# Mutating a nanobody against a RelE/StbE family toxin

The target is a bacterial type II toxin-antitoxin system mRNA interferase toxin of the RelE/StbE family.

Target sequence: MVETPRFRRMFRKHVRRDPALRVRIEQTLHLMSEDAFAPSLATHKLSGDLFGLLACSCGYDCRIISTIEVDDVAQQEVVLLLSIGTHEEVY

Starting nanobody, numbered sequentially along the chain: QLQLVESGGGLVQAGGSMRLSCAASGSSDSLVEGWHRQAPGKQRELVAAILDGRTNYDDSVKGRFTISRDNTKNTVYLQMNSLKVEDTAVYYCARIDLSDSSILLYWGQGTQVTVSS

Backbone model:
């Protein structure tokens, strides 16, 4: 998985406001590194999204926004981490 | 209210070049910006996108099209070189913003690009 500057910024913002989220986000990232479509993630396309953006759950009020890119050098798919949102920020 | 306005379309001969522009009237806190196109009888397809400094292109346009952004003008450009007849379509700019409470999807009105042989 690859992290964007926006993802890192949003991670720090949310963890500062709610330190308990750190553990849930880290557990979710671990699951995503093994299988981005594991059932407990509830990974889905964002409604009306034509850029291939995905959302998965990191708890009741937590969503990780991602996309899948192809790494041309390794010729494999890479999960690109774009942002983190709470219920208020994503919905 | 953010609005996206495309410009730069028109008629061009095969092998020619054209630059599309997409100006946004509003906040520039975007997650992803890009261009889609829809040819007659086909589904709308992603052409190029830029997200957090990373670019992504449809295979049919790699090496010929370049997406770029001018932050001072809040404008995204699509430079199209070596145009082919199959590039004929309505081109739409699109943008996804993250706001405090939602993910916001914006579309431009579309601009016709016609490539003649």
């Amino acid at each position: 998985m690859v992290e964007t500057p926006r993802f890192r910024r949003m991670f720090r913002k949310h963890v500062r406001r709610d330190p308990a989220l750190r553990v849930r986000i880290e557990q979710t990232l671990h699951l995503m590194s093994e299988d981005a479509f594991a059932p407990s993630l509830a990974t889905h396309k964002l409604s009306g999204d034509l850029f291939g953006l995905l959302a998965c759950s990191c708890g009741y009020d937590c969503r990780i926004i991602s996309t899948i890119e192809v790494d041309d050098v390794a010729q494999q798919e890479v999960v690109l981490l774009l942002s983190i949102g709470t219920h208020e920020e994503v919905y | 209210q953010l609005q996206l306005v495309e410009s730069g379309g028109g008629l061009v001969q095969a092998g020619g070049s054209m630059r599309l522009s997409c100006a946004a009237s509003g906040s520039s806190d975007s997650l992803v910006e890009g261009w889609h196109r829809q040819a007659p009888g086909k589904q709308r397809e992603l052409v190029a996108a830029i997200l957090d400094g990373r670019t992504n292109y449809d295979d049919s346009v790699k090496g010929r099209f370049t997406i770029s952004r001018d932050n001072t003008k809040n404008t995204v450009y699509l430079q199209m070189n070596s145009l082919k007849v199959e590039d004929t379509a309505v081109y739409y700019c699109a943008r996804i913003d993250l706001s405090d409470s939602s993910i916001l999807l914006y579309w431009g009105q579309g601009t016709q690009v016609t490539v003649s042989s």

All structures and outcomes here were computed by a prediction model, and none was measured.

Trial 1. I96F enlarged a residue in the nanobody's CDR3 loop that rested against the target's Phe51. Predicted binding stayed about the same, so the starting design remained the template, the best design so far and the base for the next trial. Phe96 reached target Leu46 and Leu53 as well as Phe51, but the wider hydrophobic contact brought no evident gain.

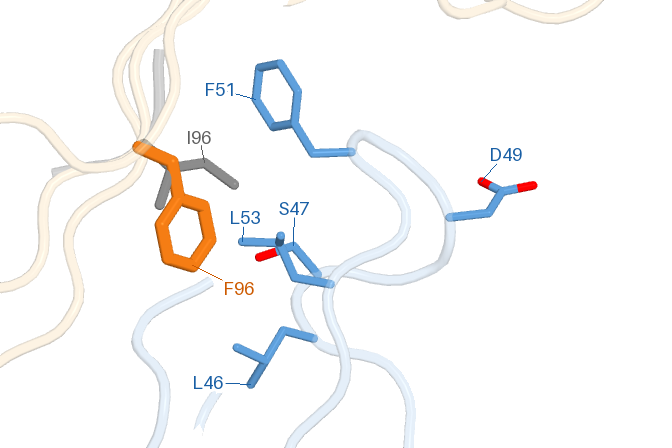
I96F beside target Leu46, Phe51 and Leu53, with the old side chain gray, the new one orange and target residues blue. Throughout, dashed lines are the polar contacts of just the one model drawn; the text follows the consensus of the predictions, so the two can differ.

Trial 2. N56R+I103F changed CDR2's Asn56, which had no stable partner, and CDR3's Ile103, which lay against target Leu46 and Ile65. The variant was predicted to bind more tightly and became the template. Arg56 hydrogen-bonded to target Thr67 and the backbone of Phe51 and Ile68. Phe103 covered target Ile65, Ser83 and Gly85 and paired its backbone with Val90. Arginine's reach and the ring's broad face may both have helped.

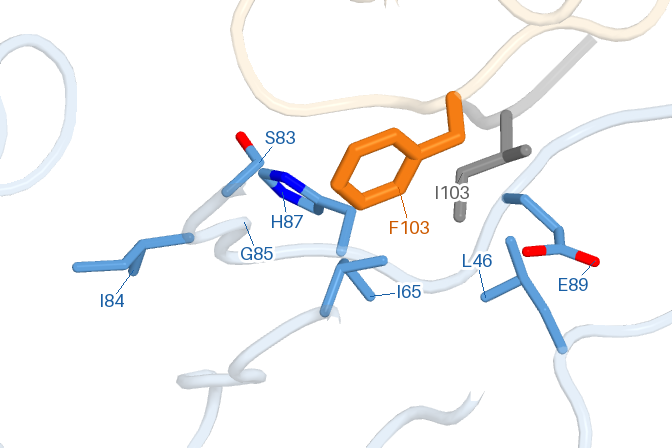
I103F among target Leu46, Ile65, Ser83 and Gly85.

Trial 3. S30V altered a CDR1 serine whose backbone hydrogen-bonded to Arg6 in a target helix. The prediction hardly moved, and the template was kept. Valine made the same bond, which probably depends little on the side chain.

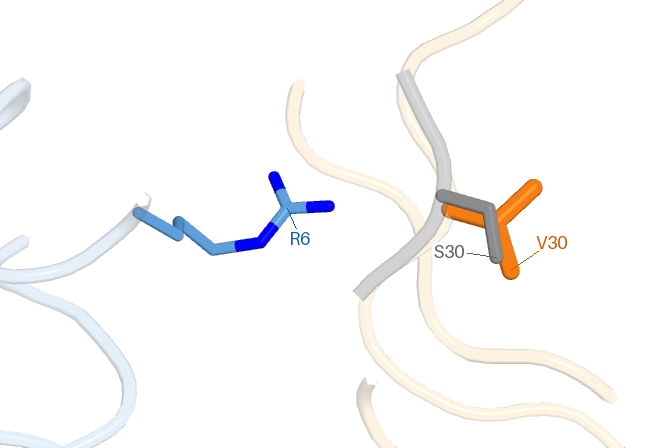
S30V next to target Arg6.

Trial 4. L31I+R56N+S101D changed a residue in each loop. Leu31 had touched target Leu82, Arg56 had bonded to Phe51, Thr67 and Ile68, and Ser101 to His14. Predicted to bind more weakly, this variant was dropped. Ile31 met target Arg6, and Asp101 formed salt bridges with Lys13 and Arg17 and a backbone hydrogen bond to Thr86. Asn56 held on to nothing, a loss that may have outweighed the new charge pairs.

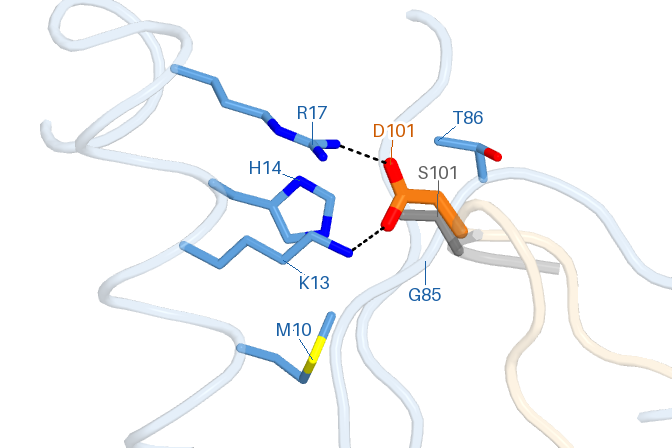
S101D near target Lys13, His14, Arg17 and Thr86.

Trial 5. S30R+V32T+R56W replaced the serine bonded to target Arg6, a CDR1 valine against target Phe51, and the arginine reaching Thr67 and the nearby backbone. The result was predicted to bind much more weakly and was discarded. No reliable arrangement of the complex emerged, so contacts could not identify the cause.

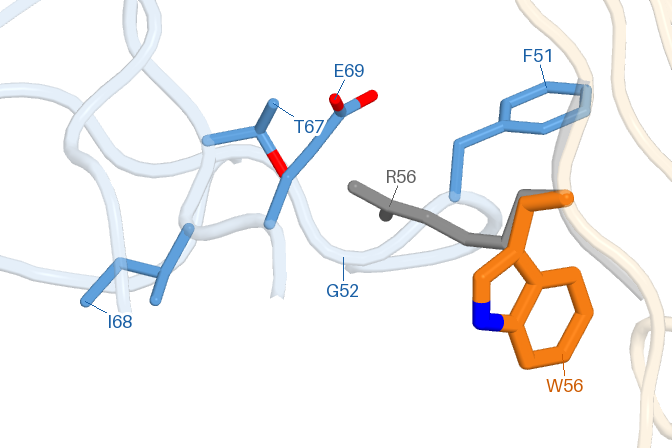
R56W laid onto the template's pose, near target Phe51, Thr67 and Ile68.

Trial 6. V32L+R56N+F103I lengthened the valine on target Phe51 and restored the starting residues in place of Arg56, by target Thr67, and Phe103, on Ile65, Ser83 and Gly85. The template stayed, as the variant was predicted to bind more weakly. Its placement was uncertain, though undoing both mutations from trial 2 is a plausible explanation.

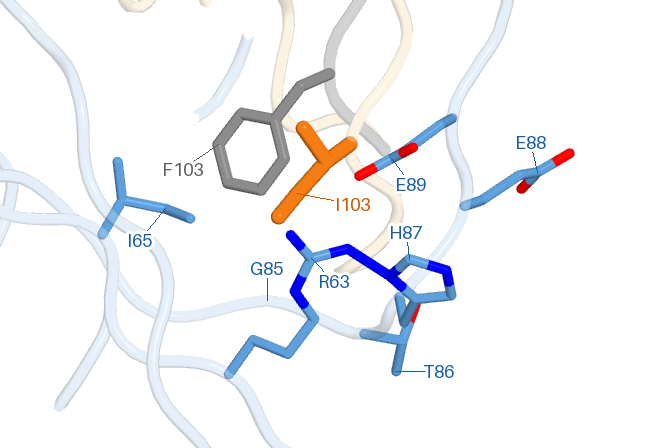
F103I with target Ile65, Gly85 and His87.

Trial 7. R56W alone exchanged the arginine bonded to target Phe51, Thr67 and Ile68 for a large aromatic residue. This nanobody was predicted to bind much more weakly and was set aside. It could not be placed with confidence, but a rigid indole probably cannot reproduce the hydrogen bonds of arginine's flexible, charged tip. This mutation could by itself account for trial 5.

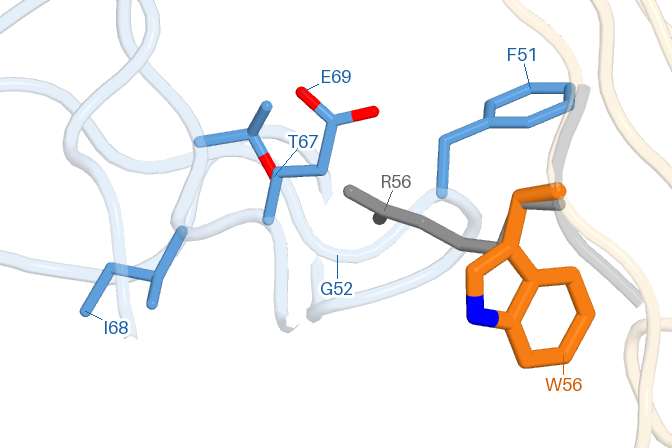
R56W beside target Phe51, Gly52, Thr67 and Ile68.

Trial 8. S102H put histidine in place of a CDR3 serine that only grazed target His87. There was no appreciable change in predicted binding, and serine stayed. His102 lay against target His87 and Glu89, while the nanobody's Ser101 and Leu104 picked up Thr86 and Tyr91, respectively. These added contacts apparently contributed little.

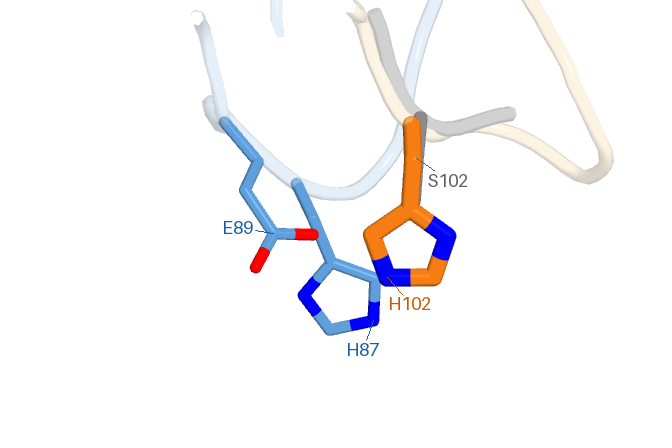
S102H alongside target His87 and Glu89.

Trial 9. D29L+G34D+F103L replaced Asp29, salt-bridged to target Arg6 and Arg9; Gly34, at the edge of target Phe51; and Phe103, on Ile65, Ser83 and Gly85. The combination was predicted to bind much more weakly and went no further. With no trustworthy pose, the lost charge pairs, an acid beside a hydrophobic ring and the smaller residue at 103 all remained suspects.

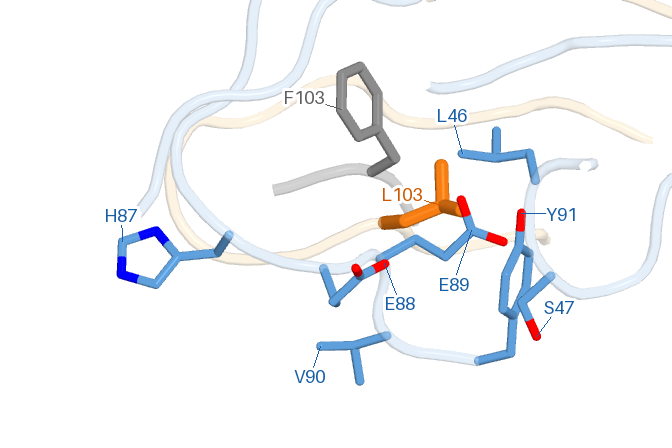
F103L laid onto the template's pose, near target Leu46, His87 and Val90.

Trial 10. D29Y+S30W+G34L brought bulk to CDR1, where Asp29 paired with target Arg6 and Arg9, Ser30 bonded to Arg6, and Gly34 brushed Phe51. The model had this variant binding much more weakly, leaving the template in place. Again there was no dependable structure to inspect. Crowding or removal of the negative charge may have been responsible.

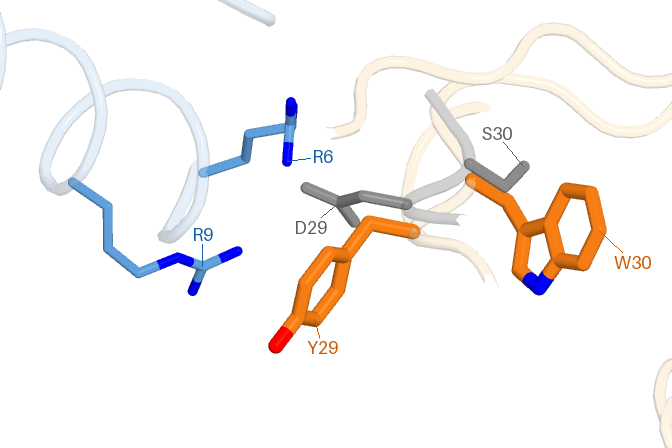
D29Y+S30W near target Arg6 and Arg9.

Trial 11. L98Q made a polar residue of the CDR3 leucine that leaned on target Met10. The nanobody was predicted to bind more tightly, and the mutation entered the template. Gln98 kept Met10 and hydrogen-bonded to target Arg6, Ser83 and the Ile84 backbone. The nanobody's Leu31 also gained target Leu53, and its Ser101 gained Gly85 and Thr86. A longer, more flexible side chain may fit better between the target's helix and strand, whatever the hydrogen bonds add.

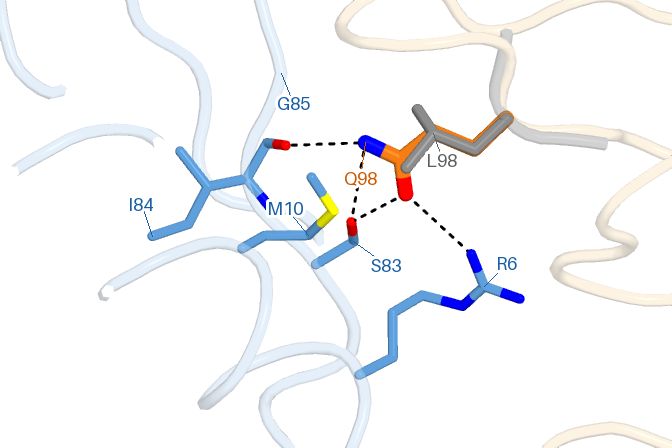
L98Q among target Arg6, Met10, Ser83 and Ile84.

Trial 12. V32A+I96V+L105I reshaped hydrophobic contacts. Val32 had touched target Phe51 and Leu53, Ile96 had touched Leu46 and Phe51, and Leu105 had lain on Leu50 and Val90 while pairing backbones with Tyr91. Predicted to bind more tightly, the variant became the template. Ala32 retained target Phe51, Val96 met Leu46 and Leu50, and Ile105 added Leu46 and a backbone bond with Glu89. Framework His36 switched its hydrogen bond from the target's Leu50 backbone to that of Phe51. Isoleucine favors extended strands and may have improved the pairing with the target's tail, though no mutation was tested alone.

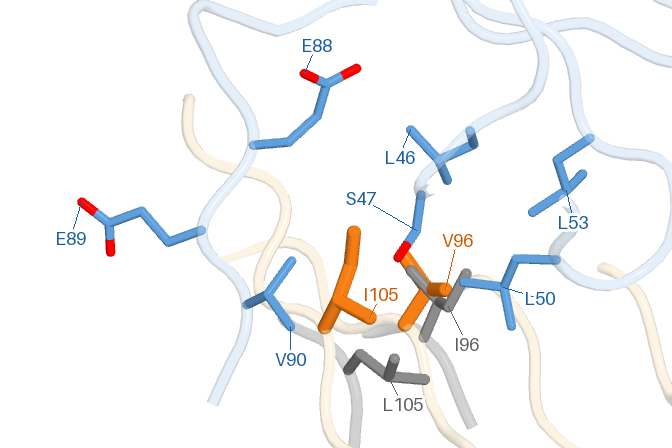
L105I+I96V with target Leu46, Leu50, Glu89 and Val90.

Trial 13. S30E+R56S+V96L changed the serine at target Arg6, the arginine at Phe51, Thr67 and Ile68, and the valine on Leu46 and Leu50. This set was predicted to bind much more weakly and was not kept. Glu30 preserved the backbone bond and Leu96 touched target Leu46 and Phe51, but Ser56 found no lasting partner. Losing arginine's reach seems the likeliest cause, and a salt bridge from nanobody Arg54 to target Glu69 did not compensate.

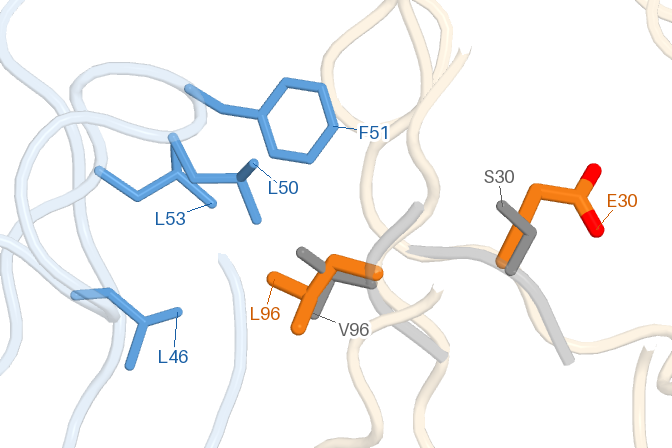
V96L+S30E, with target Leu46, Leu50, Phe51 and Leu53 drawn.

Trial 14. Q98Y+L104R+I105Y altered CDR3, where Gln98 bridged target Arg6 and Ser83, Leu104 rested on Glu89 and Tyr91, and Ile105 linked Leu46 and Leu50 to the target's tail. The variant was expected to bind more weakly, so the template stood. Tyr98 turned to target Glu89, Arg104 made no consistent contact, and Tyr105 kept only Leu50. Its backbone pairing had disappeared, suggesting that the larger residues disturbed the loop's fit.

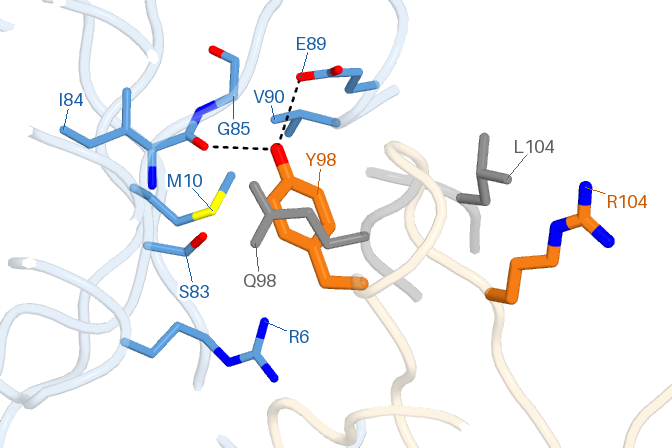
Q98Y+L104R near target Arg6, Met10, Ser83 and Glu89.

Trial 15. D52Y+I105A replaced a CDR2 aspartate salt-bridged to target Arg6 and shortened the isoleucine on Leu46, Leu50 and Val90. The pair was predicted to bind more weakly and was left behind. Tyr52 settled on target Leu80 and Leu82. Ala105 kept its backbone bonds and Val90 but lost the leucines. Either the missing salt bridge or the thinner hydrophobic contact could explain the decline.

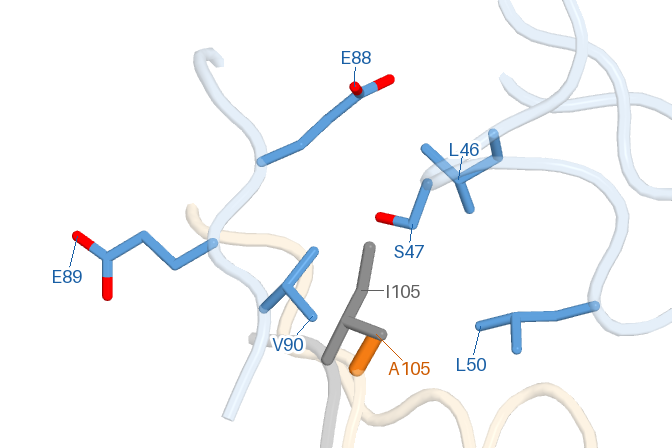
I105A beside target Leu46, Leu50 and Val90.

Trial 16. Q98M swapped out the glutamine that touched target Met10 and bonded to Arg6, Ser83 and Ile84. Predicted binding was essentially unchanged, and Gln98 stayed. Methionine only skimmed those residues, so glutamine's hydrogen bonds appear dispensable. The length and flexibility these side chains share may be what distinguishes them from leucine.

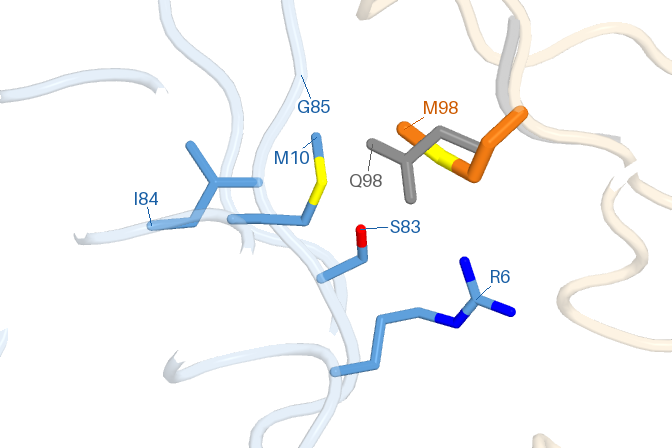
Q98M among target Arg6, Met10, Ser83 and Ile84.

Trial 17. S101E+S102G+I105L changed the serines hydrogen-bonded to target Thr86 and His87, along with the isoleucine on Leu46, Leu50 and the tail. The nanobody was predicted to bind more weakly, and none of these mutations was retained. Glu101 and Gly102 made only glancing contacts, while Leu105 lost target Leu46 and the backbone bond to Glu89. Together they probably loosened CDR3 along the tail.

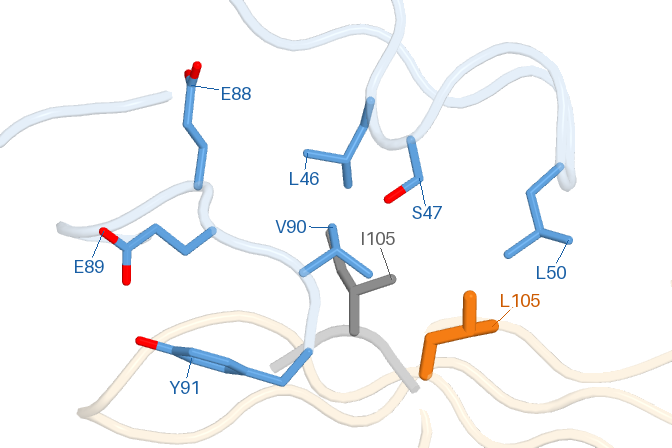
I105L with target Leu46, Leu50, Glu89 and Tyr91.

Trial 18. S30R+L51F+F103I replaced the serine at target Arg6, a CDR2 leucine on target Phe51 and Leu53, and Phe103, which by now spanned Ile65, Ser83 to Gly85 and Glu88 and paired backbones with His87 and Glu89. The variant was predicted to bind more weakly and was passed over. The pose shifted: Arg30 scarcely reached Arg6, the nanobody's new Phe51 added target Leu82, and Ile103 touched only target Leu46. Losing the ring at 103 may have released the tail, although the like charge near Arg6 could also have hurt.

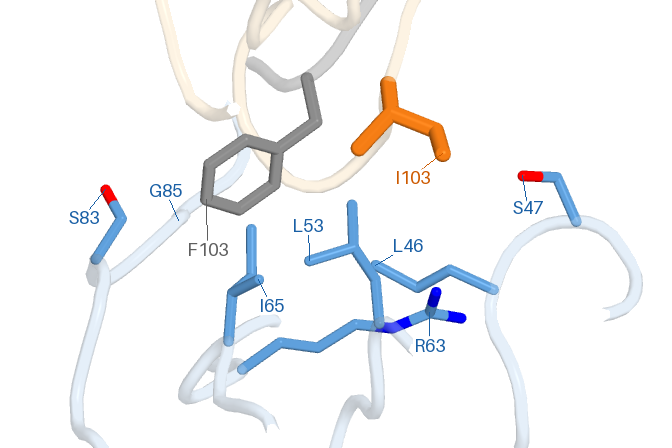
F103I near target Leu46, Ile65, Ser83 and Gly85.

Trial 19. G34A+L51I+R56K made conservative changes to the glycine bordering target Phe51, the leucine on Phe51 and Leu53, and the arginine bonded to Phe51, Thr67 and Ile68. This nanobody was predicted to bind much more weakly, and the template held. Ala34 pressed on target Phe51 and Ile51 on Leu53 and Leu82, but Lys56 made only faint contact. Positive charge alone may not replace arginine's broad hydrogen-bonding group, though the other mutations could share the blame.

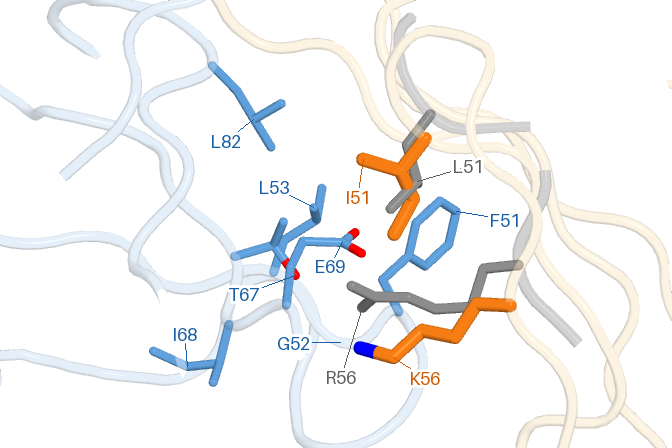
R56K+L51I among target Phe51, Leu53, Thr67, Ile68 and Leu82.

The best design was the template from trial 12, carrying V32A+N56R+I96V+L98Q+I103F+L105I. It was predicted to bind much more tightly than the starting nanobody, with moderate confidence in the modelled interface.

Final sequence: QLQLVESGGGLVQAGGSMRLSCAASGSSDSLAEGWHRQAPGKQRELVAAILDGRTRYDDSVKGRFTISRDNTKNTVYLQMNSLKVEDTAVYYCARVDQSDSSFLIYWGQGTQVTVSS

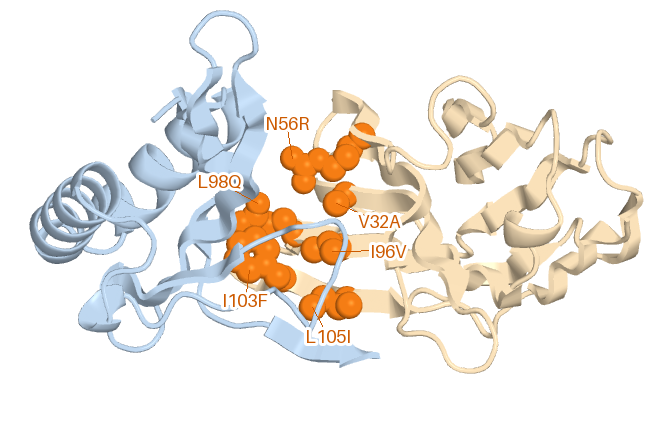
The final complex, with the target pale blue, the nanobody pale orange and side chains that differ from the start as orange spheres.

The predictions favor a binder that covers the target's hydrophobic loop, at Leu46, Leu50, Phe51 and Leu53, with mostly nonpolar side chains. The nanobody's Ala32, Leu51, Val96 and Ile105 did this with help from framework His36 and Trp107. Beside that patch, the clearest preference is for arginine at binder position 56, reaching target Thr67 and the nearby backbone. Every variant that replaced it was predicted to bind more weakly, although only tryptophan was tested alone.

In CDR3, the predictions favor backbone pairing along the target's tail from Thr86 to Tyr91, with an aromatic ring at binder position 103 and isoleucine at 105, both judged from combined mutations. Position 98 suits a flexible residue such as glutamine or methionine. The binder's acidic Asp29, Asp52 and Asp100 complement the target's basic helix at Arg6, Lys13 and Arg17.

The changes to avoid, by these predictions, are replacing Arg56, loading CDR1 with bulky residues and disrupting CDR3's backbone pairing. Extra contact alone is a poor guide: larger side chains at binder positions 96 and 102 touched more of the target without improving predicted binding.